Design review of a minibinder against a flavin reductase family protein

The site on this target, a flavin reductase family protein from Hyphomicrobiales, posed a mixed chemical problem. Exposed backbone groups and basic side chains lay among methionines, aromatic rings and a loop rich in glycine and alanine. A binder had to cover nonpolar surface while compensating the polar groups it cut off from water.

Target sequence: MACTSQDFRLAMRRFPAGVAIVAAGARPYRAGMTATAICSLSADPPQVLVCLNQRAMTTRTIGQCRRFSINLLNTGQLPLARIFAGLEGEAAGEEKFCTGAWRDGSSGAPILIDAVLTLECALVTSYAASTHNIVIGKVLDIPGYAAEDALLYRSGAFGRWADLASPQQHFI

The starting binder had 73 residues and three helices: SEEEYEEEYEEYKKEFDKLLEEYMEALKSAGYDDEEIEKLLEKFKKQFLKYAEDKELFEEFVDNMYDAMDFLR

The predicted pose of the binder on its target:
């Protein structure tokens, strides 16, 4: 008997991951989804990859527009993470963007104001693999950085980073 | 044609039901309680039924479900 999907999900959630929203498209046809499967691919040229379900509207929209953003969330943006992950019971497209402060980036992709990090990407290629695409993007612009309180996901729970090298007990 | 429409609708209905089952399993493994899961599933079911008359809208809805539910993969 091989590993079940449930066994796999439980195991993979032990990897702490930054929580981001991948977004693409233009009004009134923007699409976006909460994602953790994001990887630095190359520094020269500057490329990232993200693994997105082949059937997702965002995946289709990236293919059509050939531009997308990756928006690393801060802890205060947990409500956005939940909405874009269907955890509020909405399978809305454009309507999801009524929450959060979004603007059009120079690439044309929607970008989230006050995200920890925003990457504007051009689609390089996609590789189909099982249920997902490995979507490779060239980073065209990094329009902003914000506070270091990145939203993390681990073992079914949302959380925050805490440095090991900065013991707060010395100040308390 | 109506026959092609009915076949595509039934295909999307099957896909929707399968996706809900997968989402339920993922939510349980992530520690969500039965009450919250039932609320979410009911919300998605109501949304799917709302669009049942319009082939393009229910196809769009299912694709948006994949956006929504991929996080817990």
């Amino acid at each position: 008997m091989a590993c079940t999907s449930q066994d796999f999900r439980l195991a993979m959630r032990r990897f702490p991951a930054g929580v981001a929203i991948v977004a693409a498209g233009a009004r009134p046809y923007r699409a976006g989804m909460t994602a953790t499967a994001i990887c630095s691919l190359s520094a020269d040229p500057p490329q990232v990859l993200v693994c997105l379900n082949q059937r997702a509207m965002t995946t289709r929209t990236i293919g059509q527009c050939r531009r997308f953003s990756i928006n690393l969330l801060n802890t205060g943006q947990l409500p956005l993470a939940r909405i874009f992950a269907g955890l509020e019971g909405e399978a809305a497209g454009e309507e999801k963007f009524c929450t959060g402060a979004w603007r059009d980036g120079s690439s044309g992709a929607p970008i989230l104001i006050d995200a920890v990090l925003t990457l504007e990407c051009a689609l390089v290629t996609s590789y189909a693999a099982s249920t997902h695409n490995i979507v490779i993007g060239k980073v065209l612009d990094i329009p902003g950085y914000a506070a270091e309180d990145a939203l993390l996901y681990r073992s079914g729970a949302f959380g925050r980073w805490a440095d090991l090298a900065s013991p707060q007990q010395h100040f308390i | 044609s109506e026959e092609e429409y009915e076949e595509e609708y039934e295909e999307y209905k099957k896909e929707f039901d399968k996706l809900l089952e997968e989402y339920m399993e993922a939510l349980k493994s992530a520690g969500y309680d039965d009450e919250e899961i039932e609320k979410l599933l009911e919300k998605f079911k109501k949304q799917f039924l709302k669009y049942a008359e319009d082939k393009e809208l229910f196809e769009e809805f299912v694709d948006n479900m994949y956006d929504a539910m991929d996080f817990l993969r």

Every structure and binding effect described here was predicted by computation, not measured. Each round mutated the best binder so far, the incumbent, and was judged against it.

Round 1. The mutations were p.Glu25Leu/p.Leu27Ile/p.Leu40Tyr/p.Met65Phe. Binder Leu40 had rested against target Leu87 and Glu88, and Met65 against Ala91, while Leu27 grazed Leu87 and Glu25 had no steady partner. Predicted binding was greatly reduced. No reliable pose emerged, so crowding of the target loop by the aromatic rings was only a possible cause.

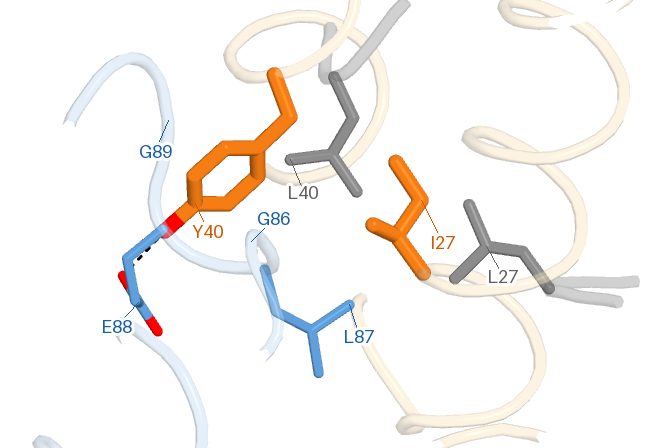
Mutations p.Leu40Tyr/p.Leu27Ile beside target Leu87 and Glu88, with old side chains gray, new ones orange and target residues blue. In every panel, a dashed line is a polar contact in that particular model; only those that persist from model to model count as bonds in the text.

Round 2. In helix 3, p.Asp63Met/p.Asp70Gln replaced two acids. Asp63 had formed salt bridges with target Arg55 and Arg60, and Asp70 had hydrogen-bonded to His132 and the Asn53 backbone. The modelled interaction got stronger, and this variant became the incumbent. Met63 lay against target Met57 and Arg60, while Gln70 bonded to the backbones of Cys51 and Asn53. Longer, neutral side chains probably reached further and cost less to bury, though neither mutation was tested alone.

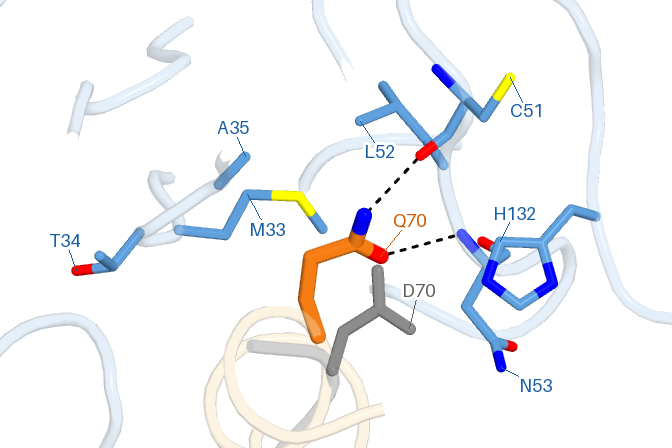
Mutation p.Asp70Gln among target Cys51, Leu52, Asn53 and His132.

Round 3. Next came p.Tyr23Trp/p.Lys43Met/p.Asp67Trp/p.Gln70His. Each original residue had hydrogen-bonded to target backbone: Tyr23 at Ala85 and Gly86, Lys43 at Glu88, Asp67 at Thr58, and Gln70 at Cys51 and Asn53. Asp67 had also paired with target Lys96. The variant was a far poorer predicted binder and could not be placed with confidence. Bulky rings may have been unable to reproduce these closely fitted polar contacts.

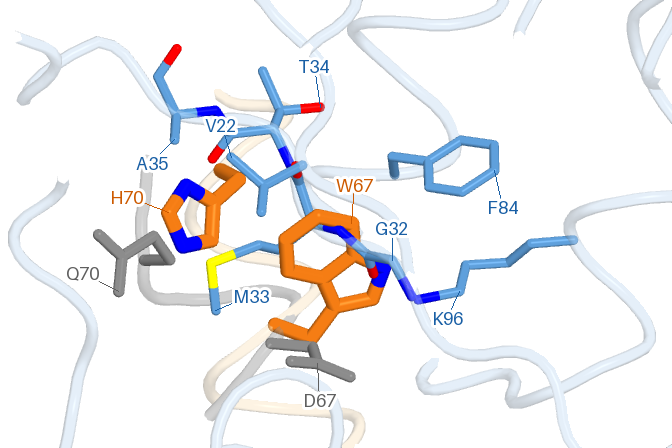
Mutations p.Asp67Trp/p.Gln70His, overlaid on the incumbent's pose, near target Met33, Phe84 and Lys96.

Round 4. This round combined p.Ala26Val/p.Tyr66Phe/p.Asp67Asn/p.Phe71Trp. Binder Phe71 had nestled among target Thr34, Thr36, Ala85, Tyr153 and Phe158. Tyr66 had covered target Asn53, Arg55 and Ala56, Asp67 had held Thr58, and the Ala26 backbone had bonded to Arg13. Predicted affinity was much lower. Trp71 kept the same neighbours, but the binder shifted and Asn67 lost Thr58 and Lys96, suggesting that an anchor had come loose.

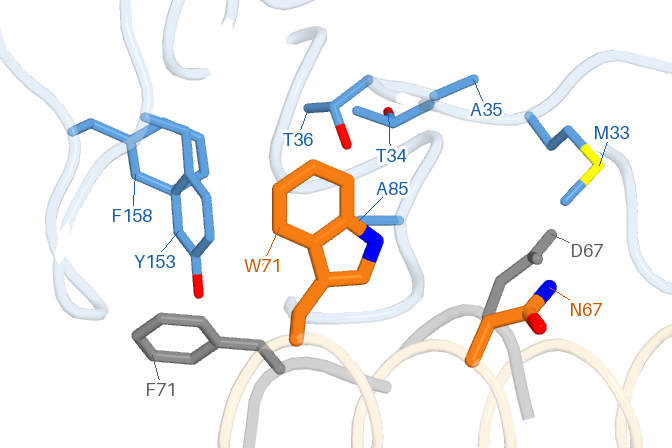
Mutations p.Phe71Trp/p.Asp67Asn near target Met33, Tyr153 and Phe158, with the old binder overlaid on the new pose.

Round 5. The pair p.Leu27Lys/p.Asp67Asn changed a leucine that skimmed target Leu87 and the aspartate bound to Thr58 and Lys96. The predicted effect was strongly negative. The pose moved again, leaving Asn67 with glancing contacts and Lys27 near the like charge of target Arg82. Asparagine resembles aspartate in size but is uncharged and swaps an acceptor for a donor, which may have mattered alongside that repulsion.

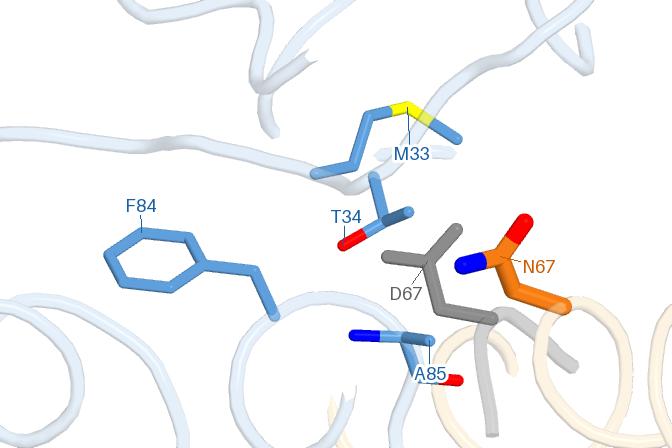
Mutation p.Asp67Asn near target Met33 and Phe84, with the old binder overlaid on the new pose.

Round 6. Before p.Ala30Tyr/p.Phe44Leu/p.Phe71Ile/p.Leu72Val, binder Phe44 had lain along the target's Gly86 to Ala91 loop and Phe71 against Tyr153 and Phe158. The Leu72 backbone had bonded to target Arg13, which Ala30 only brushed. Predicted binding was sharply reduced. Tyr30 reached target Leu87 and Tyr153, but Ile71 moved to Arg9, and Leu44 and Val72 had no steady partners. Losing the aromatic contacts at position 71 plausibly contributed.

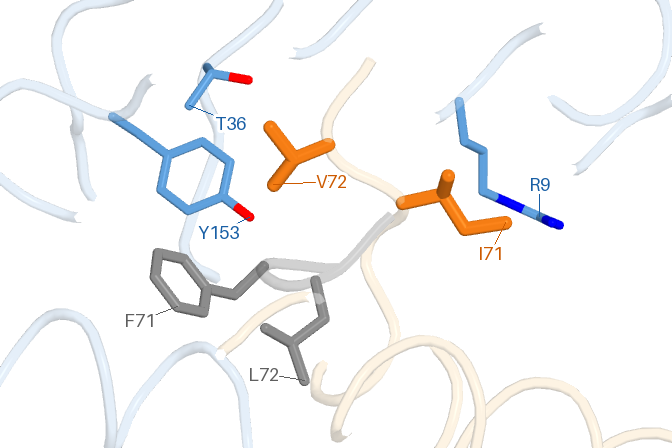
Mutations p.Phe71Ile/p.Leu72Val near target Arg9, Thr36 and Tyr153, with the old binder overlaid on the new pose.

Round 7. The mutations were p.Lys14Glu/p.Ala26Leu/p.Leu40Val/p.Arg73Gln. Lys14 had lacked a steady partner, while Ala26 had bonded through its backbone to target Arg13, Leu40 had touched Leu87 and Glu88, and Arg73 had leaned on His132. Predicted affinity was higher, and all four were carried into the new incumbent. Leu26 met target Arg9, Val40 kept Leu87, and Gln73 hydrogen-bonded to Asn53; Glu14 stayed out of contact. The new contacts, or less positive charge facing an arginine-rich site, could have accounted for the gain.

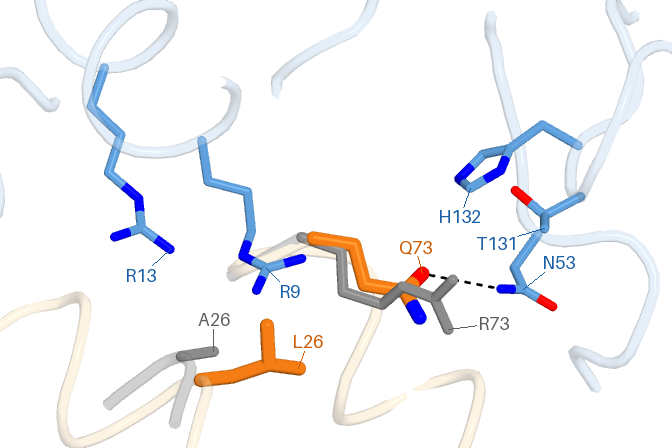
Mutations p.Arg73Gln/p.Ala26Leu with target Arg9, Arg13, Asn53 and His132.

Round 8. With p.Ser29Gly/p.Glu60Asp/p.Gln70Asp/p.Phe71Leu, four side chains became smaller. Ser29 had bonded to target Arg13, Glu60 had touched Met57, Gln70 had bridged Cys51 and Asn53, and Phe71 had filled the pocket by Tyr153. The modelled interaction got weaker. Asp60 kept Met57, but Gly29 retained only a backbone bond, Asp70 exchanged the Cys51 bond for one to His132, and Leu71 lost target Thr36. Several small losses of reach may have added up.

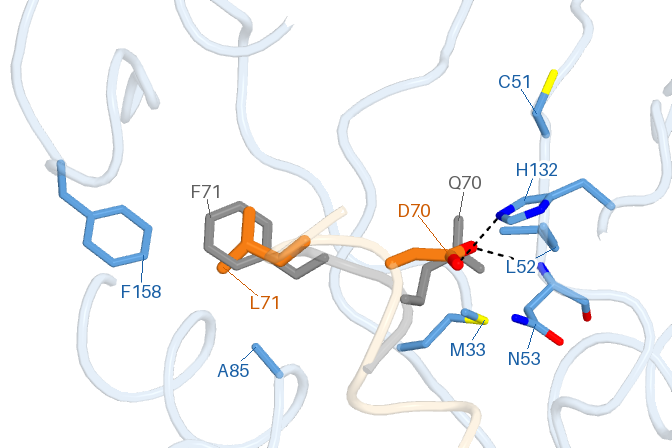
Mutations p.Gln70Asp/p.Phe71Leu with target Cys51, Asn53, His132 and Phe158.

Round 9. This round introduced p.Ala30Asp/p.Glu36Phe/p.Tyr66Val/p.Asp67Tyr. Ala30 had been peripheral, whereas Glu36 had paired with target Arg82, Tyr66 had covered Asn53, Arg55 and Ala56, and Asp67 had bonded to Met57 and Thr58. Predicted affinity was far lower, with no dependable pose. Tyrosine was perhaps too large to take over the aspartate's bonds, though the other mutations could have shared the blame.

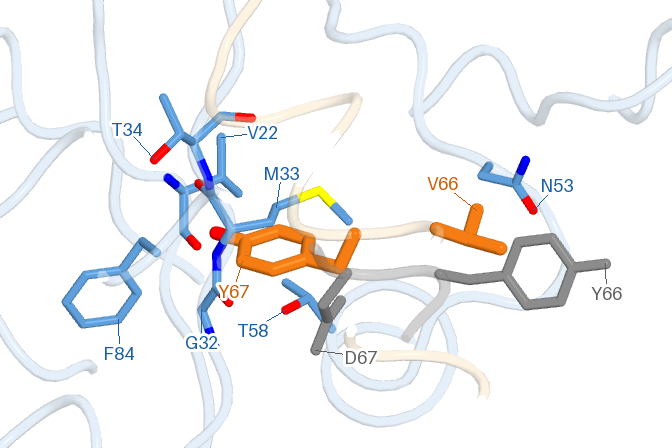
Mutations p.Asp67Tyr/p.Tyr66Val, overlaid on the incumbent's pose, near target Met33, Asn53 and Thr58.

Round 10. The set p.Val40Thr/p.Met63Ile/p.Asn64Glu/p.Asp67Leu centred on helix 3. Met63 and Asp67 had both engaged target Met57, Asn64 had bonded to the Ala91 backbone, and Val40 had touched Leu87. The predicted effect was heavily negative, and the binder's placement became uncertain. Leucine branches like aspartate but its side chain cannot accept hydrogen bonds, a likely handicap at position 67.

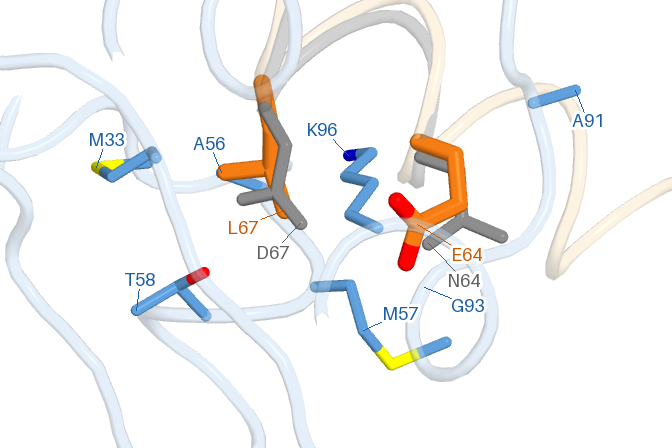
Mutations p.Asp67Leu/p.Asn64Glu, overlaid on the incumbent's pose, near target Met57, Thr58 and Ala91.

Round 11. Near the binder's C terminus, p.Tyr66Trp/p.Asp67Lys/p.Phe71Thr/p.Leu72Glu replaced residues that had contacted target Arg55, Thr58, Phe158 and Arg13, respectively. The result was a much poorer predicted binder. No trustworthy complex was available to explain it, but reversing the charge at 67 while removing the ring at 71 probably undermined both polar and nonpolar contacts.

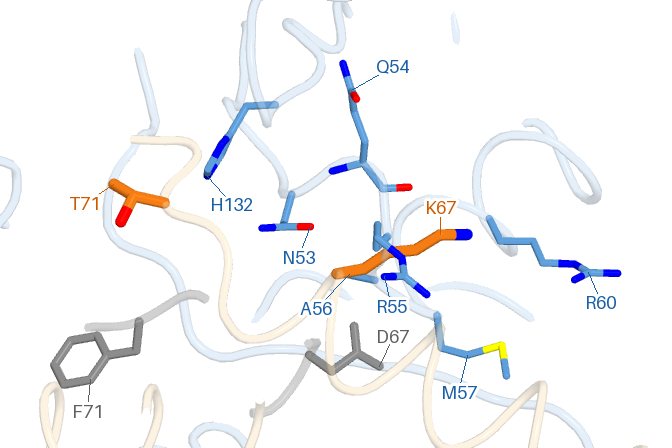
Mutations p.Asp67Lys/p.Phe71Thr, overlaid on the incumbent's pose, near target Arg55, Met57 and Arg60.

Round 12. In p.Asn64Trp/p.Asp67Phe, aromatics replaced two small polar residues. Asn64 had bonded to target backbone at Ala91, and Asp67 at Met57 and Thr58. The modelled interaction got much weaker, and no convincing pose was found. Covering backbone groups without replacing their hydrogen bonds may have cost more than the extra nonpolar surface could repay.

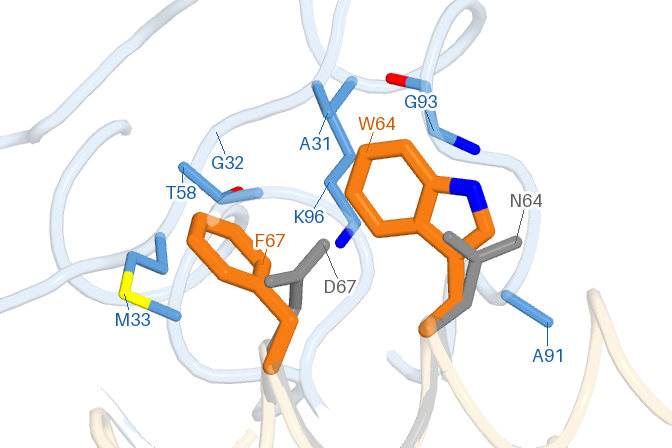
Mutations p.Asp67Phe/p.Asn64Trp, overlaid on the incumbent's pose, near target Met33, Thr58 and Ala91.

Round 13. The mutations were p.Ser29Asp/p.Lys43Arg/p.Phe44Tyr/p.Asn64Gln. Ser29 had bonded to target Arg13, and the other three had lined the Gly86 to Ala91 loop. Predicted binding was essentially unchanged, so the incumbent stayed. Asp29 gained a salt bridge to target Arg9, and Arg43 bonded to the Gly86 and Gly89 backbones, but Tyr44 and Gln64 made only faint contact and binder Gln47 lost its loop bonds. Gains and losses seemed to cancel.

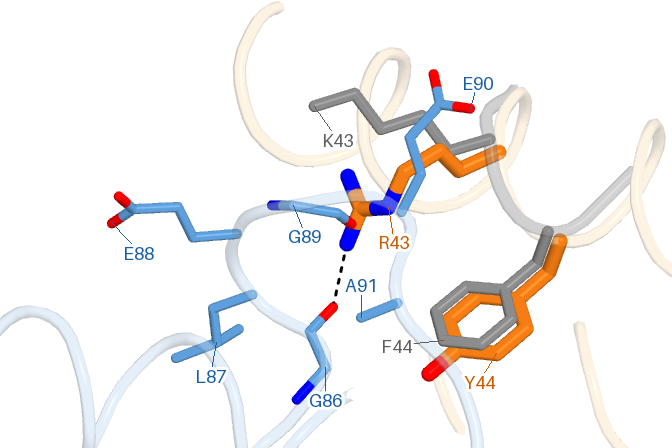
Mutations p.Lys43Arg/p.Phe44Tyr along target Gly86 to Ala91.

Round 14. Next was p.Glu36Ala/p.Lys43Met/p.Phe44Trp/p.Phe71Lys. Glu36 had paired with target Arg82, Lys43 and Phe44 had touched Gly89, and Phe71 had occupied its pocket. Predicted affinity was lower. Met43 and Trp44 still met the loop, but the Arg82 bridge vanished. Lys71 kept target Thr34 and Phe158 while losing Thr36, Ala85 and Tyr153, suggesting that a flexible, charged chain filled the pocket less well than a ring.

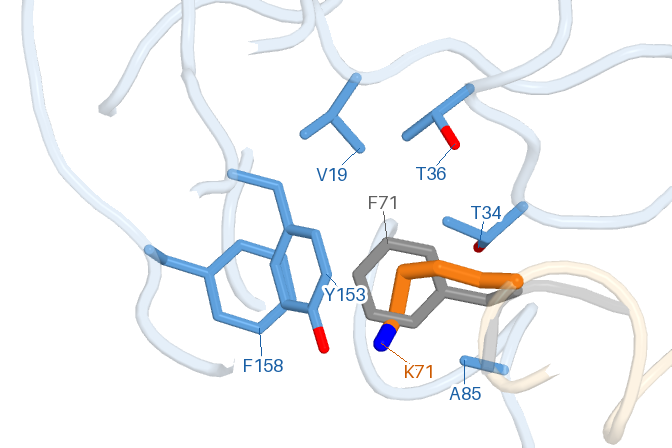
Mutation p.Phe71Lys among target Thr34, Tyr153 and Phe158.

Round 15. The residues altered by p.Ser29Gln/p.Lys43Ile/p.Tyr66Lys/p.Asp67Gln had engaged target Arg13, Gly89, Arg55 and Thr58, in that order. Predicted binding was severely reduced, and the pose was unresolved. Glutamine may have lacked the charge and geometry suited to position 67, and Lys66 may have been repelled by target Arg55.

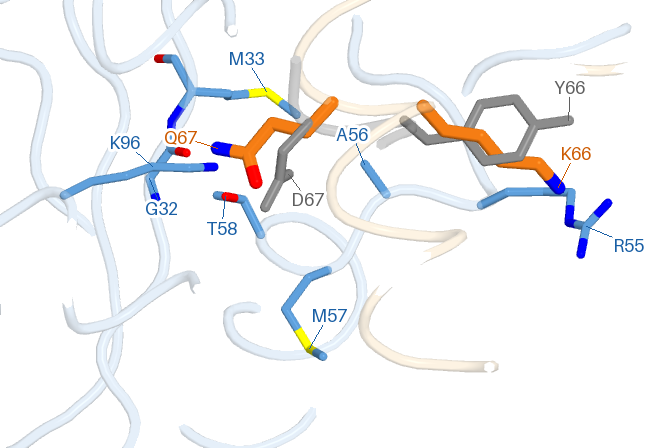
Mutations p.Asp67Gln/p.Tyr66Lys, overlaid on the incumbent's pose, near target Arg55, Met57 and Thr58.

Round 16. In helix 2, p.Phe44Leu/p.Tyr51Trp changed two aromatics that had touched target Ala91, with Phe44 also covering Gly86 and Gly89. The predicted effect was about neutral, and neither mutation was kept. Leu44 retained only Gly89, and Trp51 had no lasting contact. These positions appeared tolerant, although a regained salt bridge between binder Asp67 and target Lys96 may have offset some loss.

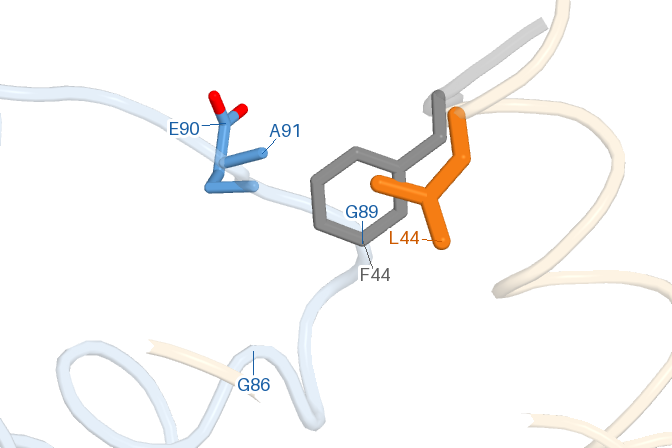
Mutation p.Phe44Leu beside target Gly86, Gly89 and Ala91.

Round 17. Two leucines entered through p.Ala30Leu/p.Gln70Leu. Ala30 had brushed target Arg13, Tyr153 and Gly156, while Gln70 had bonded to the Cys51 and Asn53 backbones. This was a far poorer predicted binder. Leu30 settled against Arg13 and Gly156, but Leu70 merely touched Asn53, and binder Ser29, Tyr32 and Glu36 lost contacts. The missing hydrogen bonds were a likely cause, possibly compounded by bulk at position 30.

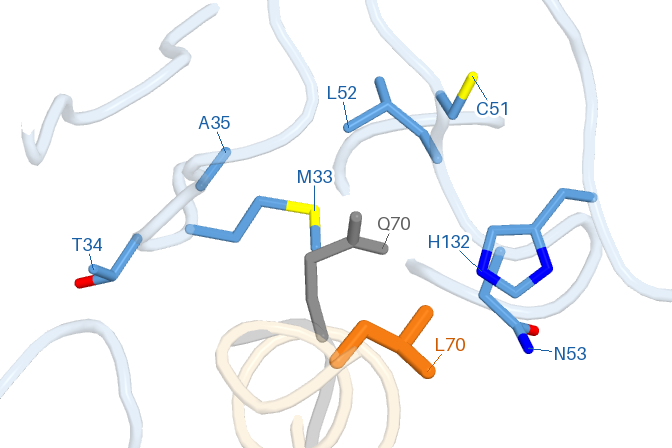
Mutation p.Gln70Leu among target Met33, Cys51 and Asn53.

Round 18. This round applied p.Lys43Ser/p.Asn64Glu/p.Asp67Lys/p.Ala68Val. Lys43 had touched target Gly89, Asn64 had bonded to Ala91, Asp67 had held Met57 and Thr58, and Ala68 had grazed Phe84 to Gly86. The modelled interaction got far weaker. Ser43 bonded to target Gly89, Glu64 paired with Lys96 and Val68 met Gly86, yet Lys67 left Met57 and Thr58 for the Glu90 backbone, close to positively charged Lys96. The new contacts apparently could not make up for that exchange.

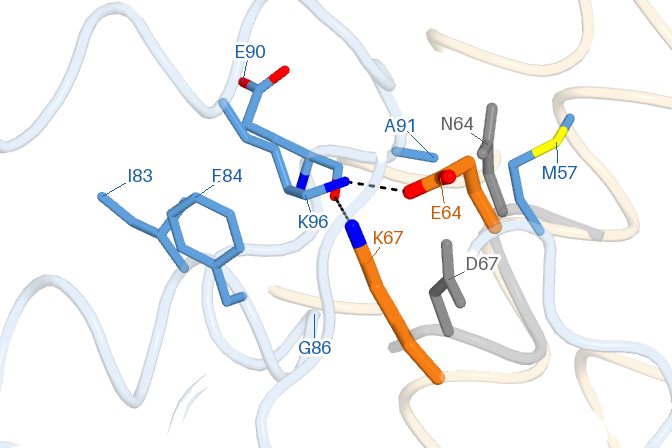
Mutations p.Asp67Lys/p.Asn64Glu with target Met57, Glu90 and Lys96.

The best design overall came from round 7 and carried p.Lys14Glu/p.Ala26Leu/p.Leu40Val/p.Asp63Met/p.Asp70Gln/p.Arg73Gln. Its predicted binding was greatly improved over the start, and its interface was modelled with confidence.

Final sequence: SEEEYEEEYEEYKEEFDKLLEEYMELLKSAGYDDEEIEKVLEKFKKQFLKYAEDKELFEEFVMNMYDAMQFLQ

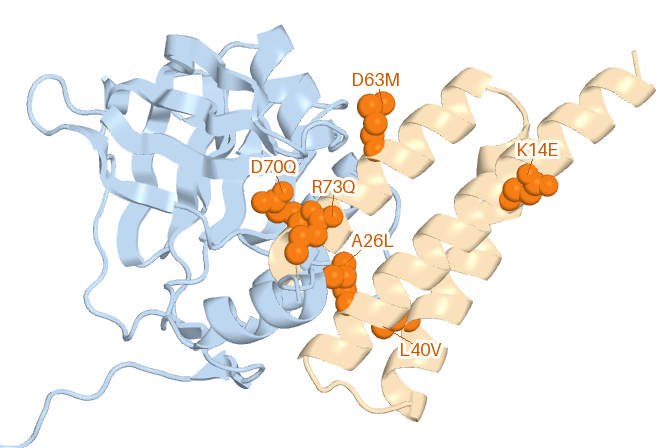
The final complex, with the target pale blue, the binder pale orange and side chains that differ from the start as orange spheres.

The predictions favored an interface carried by binder helix 3. Position 67 suited a short acid bonding to the backbone of target Met57 and Thr58 and to the Thr58 hydroxyl. Every variant that replaced this aspartate, whether with an amide, leucine, an aromatic or lysine, had much lower predicted affinity, although none changed it alone. Position 70 suited glutamine, which reached the backbones of both Cys51 and Asn53, and position 71 suited phenylalanine against target Tyr153 and Phe158. Met63 and Tyr66 supplied neighbouring packing.

Elsewhere, the favored design placed Leu26 and Ser29 against target Arg9 and Arg13, while binder positions 43, 44 and 51 tolerated some variation along the glycine-rich loop. The predictions argued against replacing Asp67 or Phe71, bringing lysine near the target's basic residues, or trading the hydrogen bonds between helix 3 and the target backbone for hydrophobic bulk.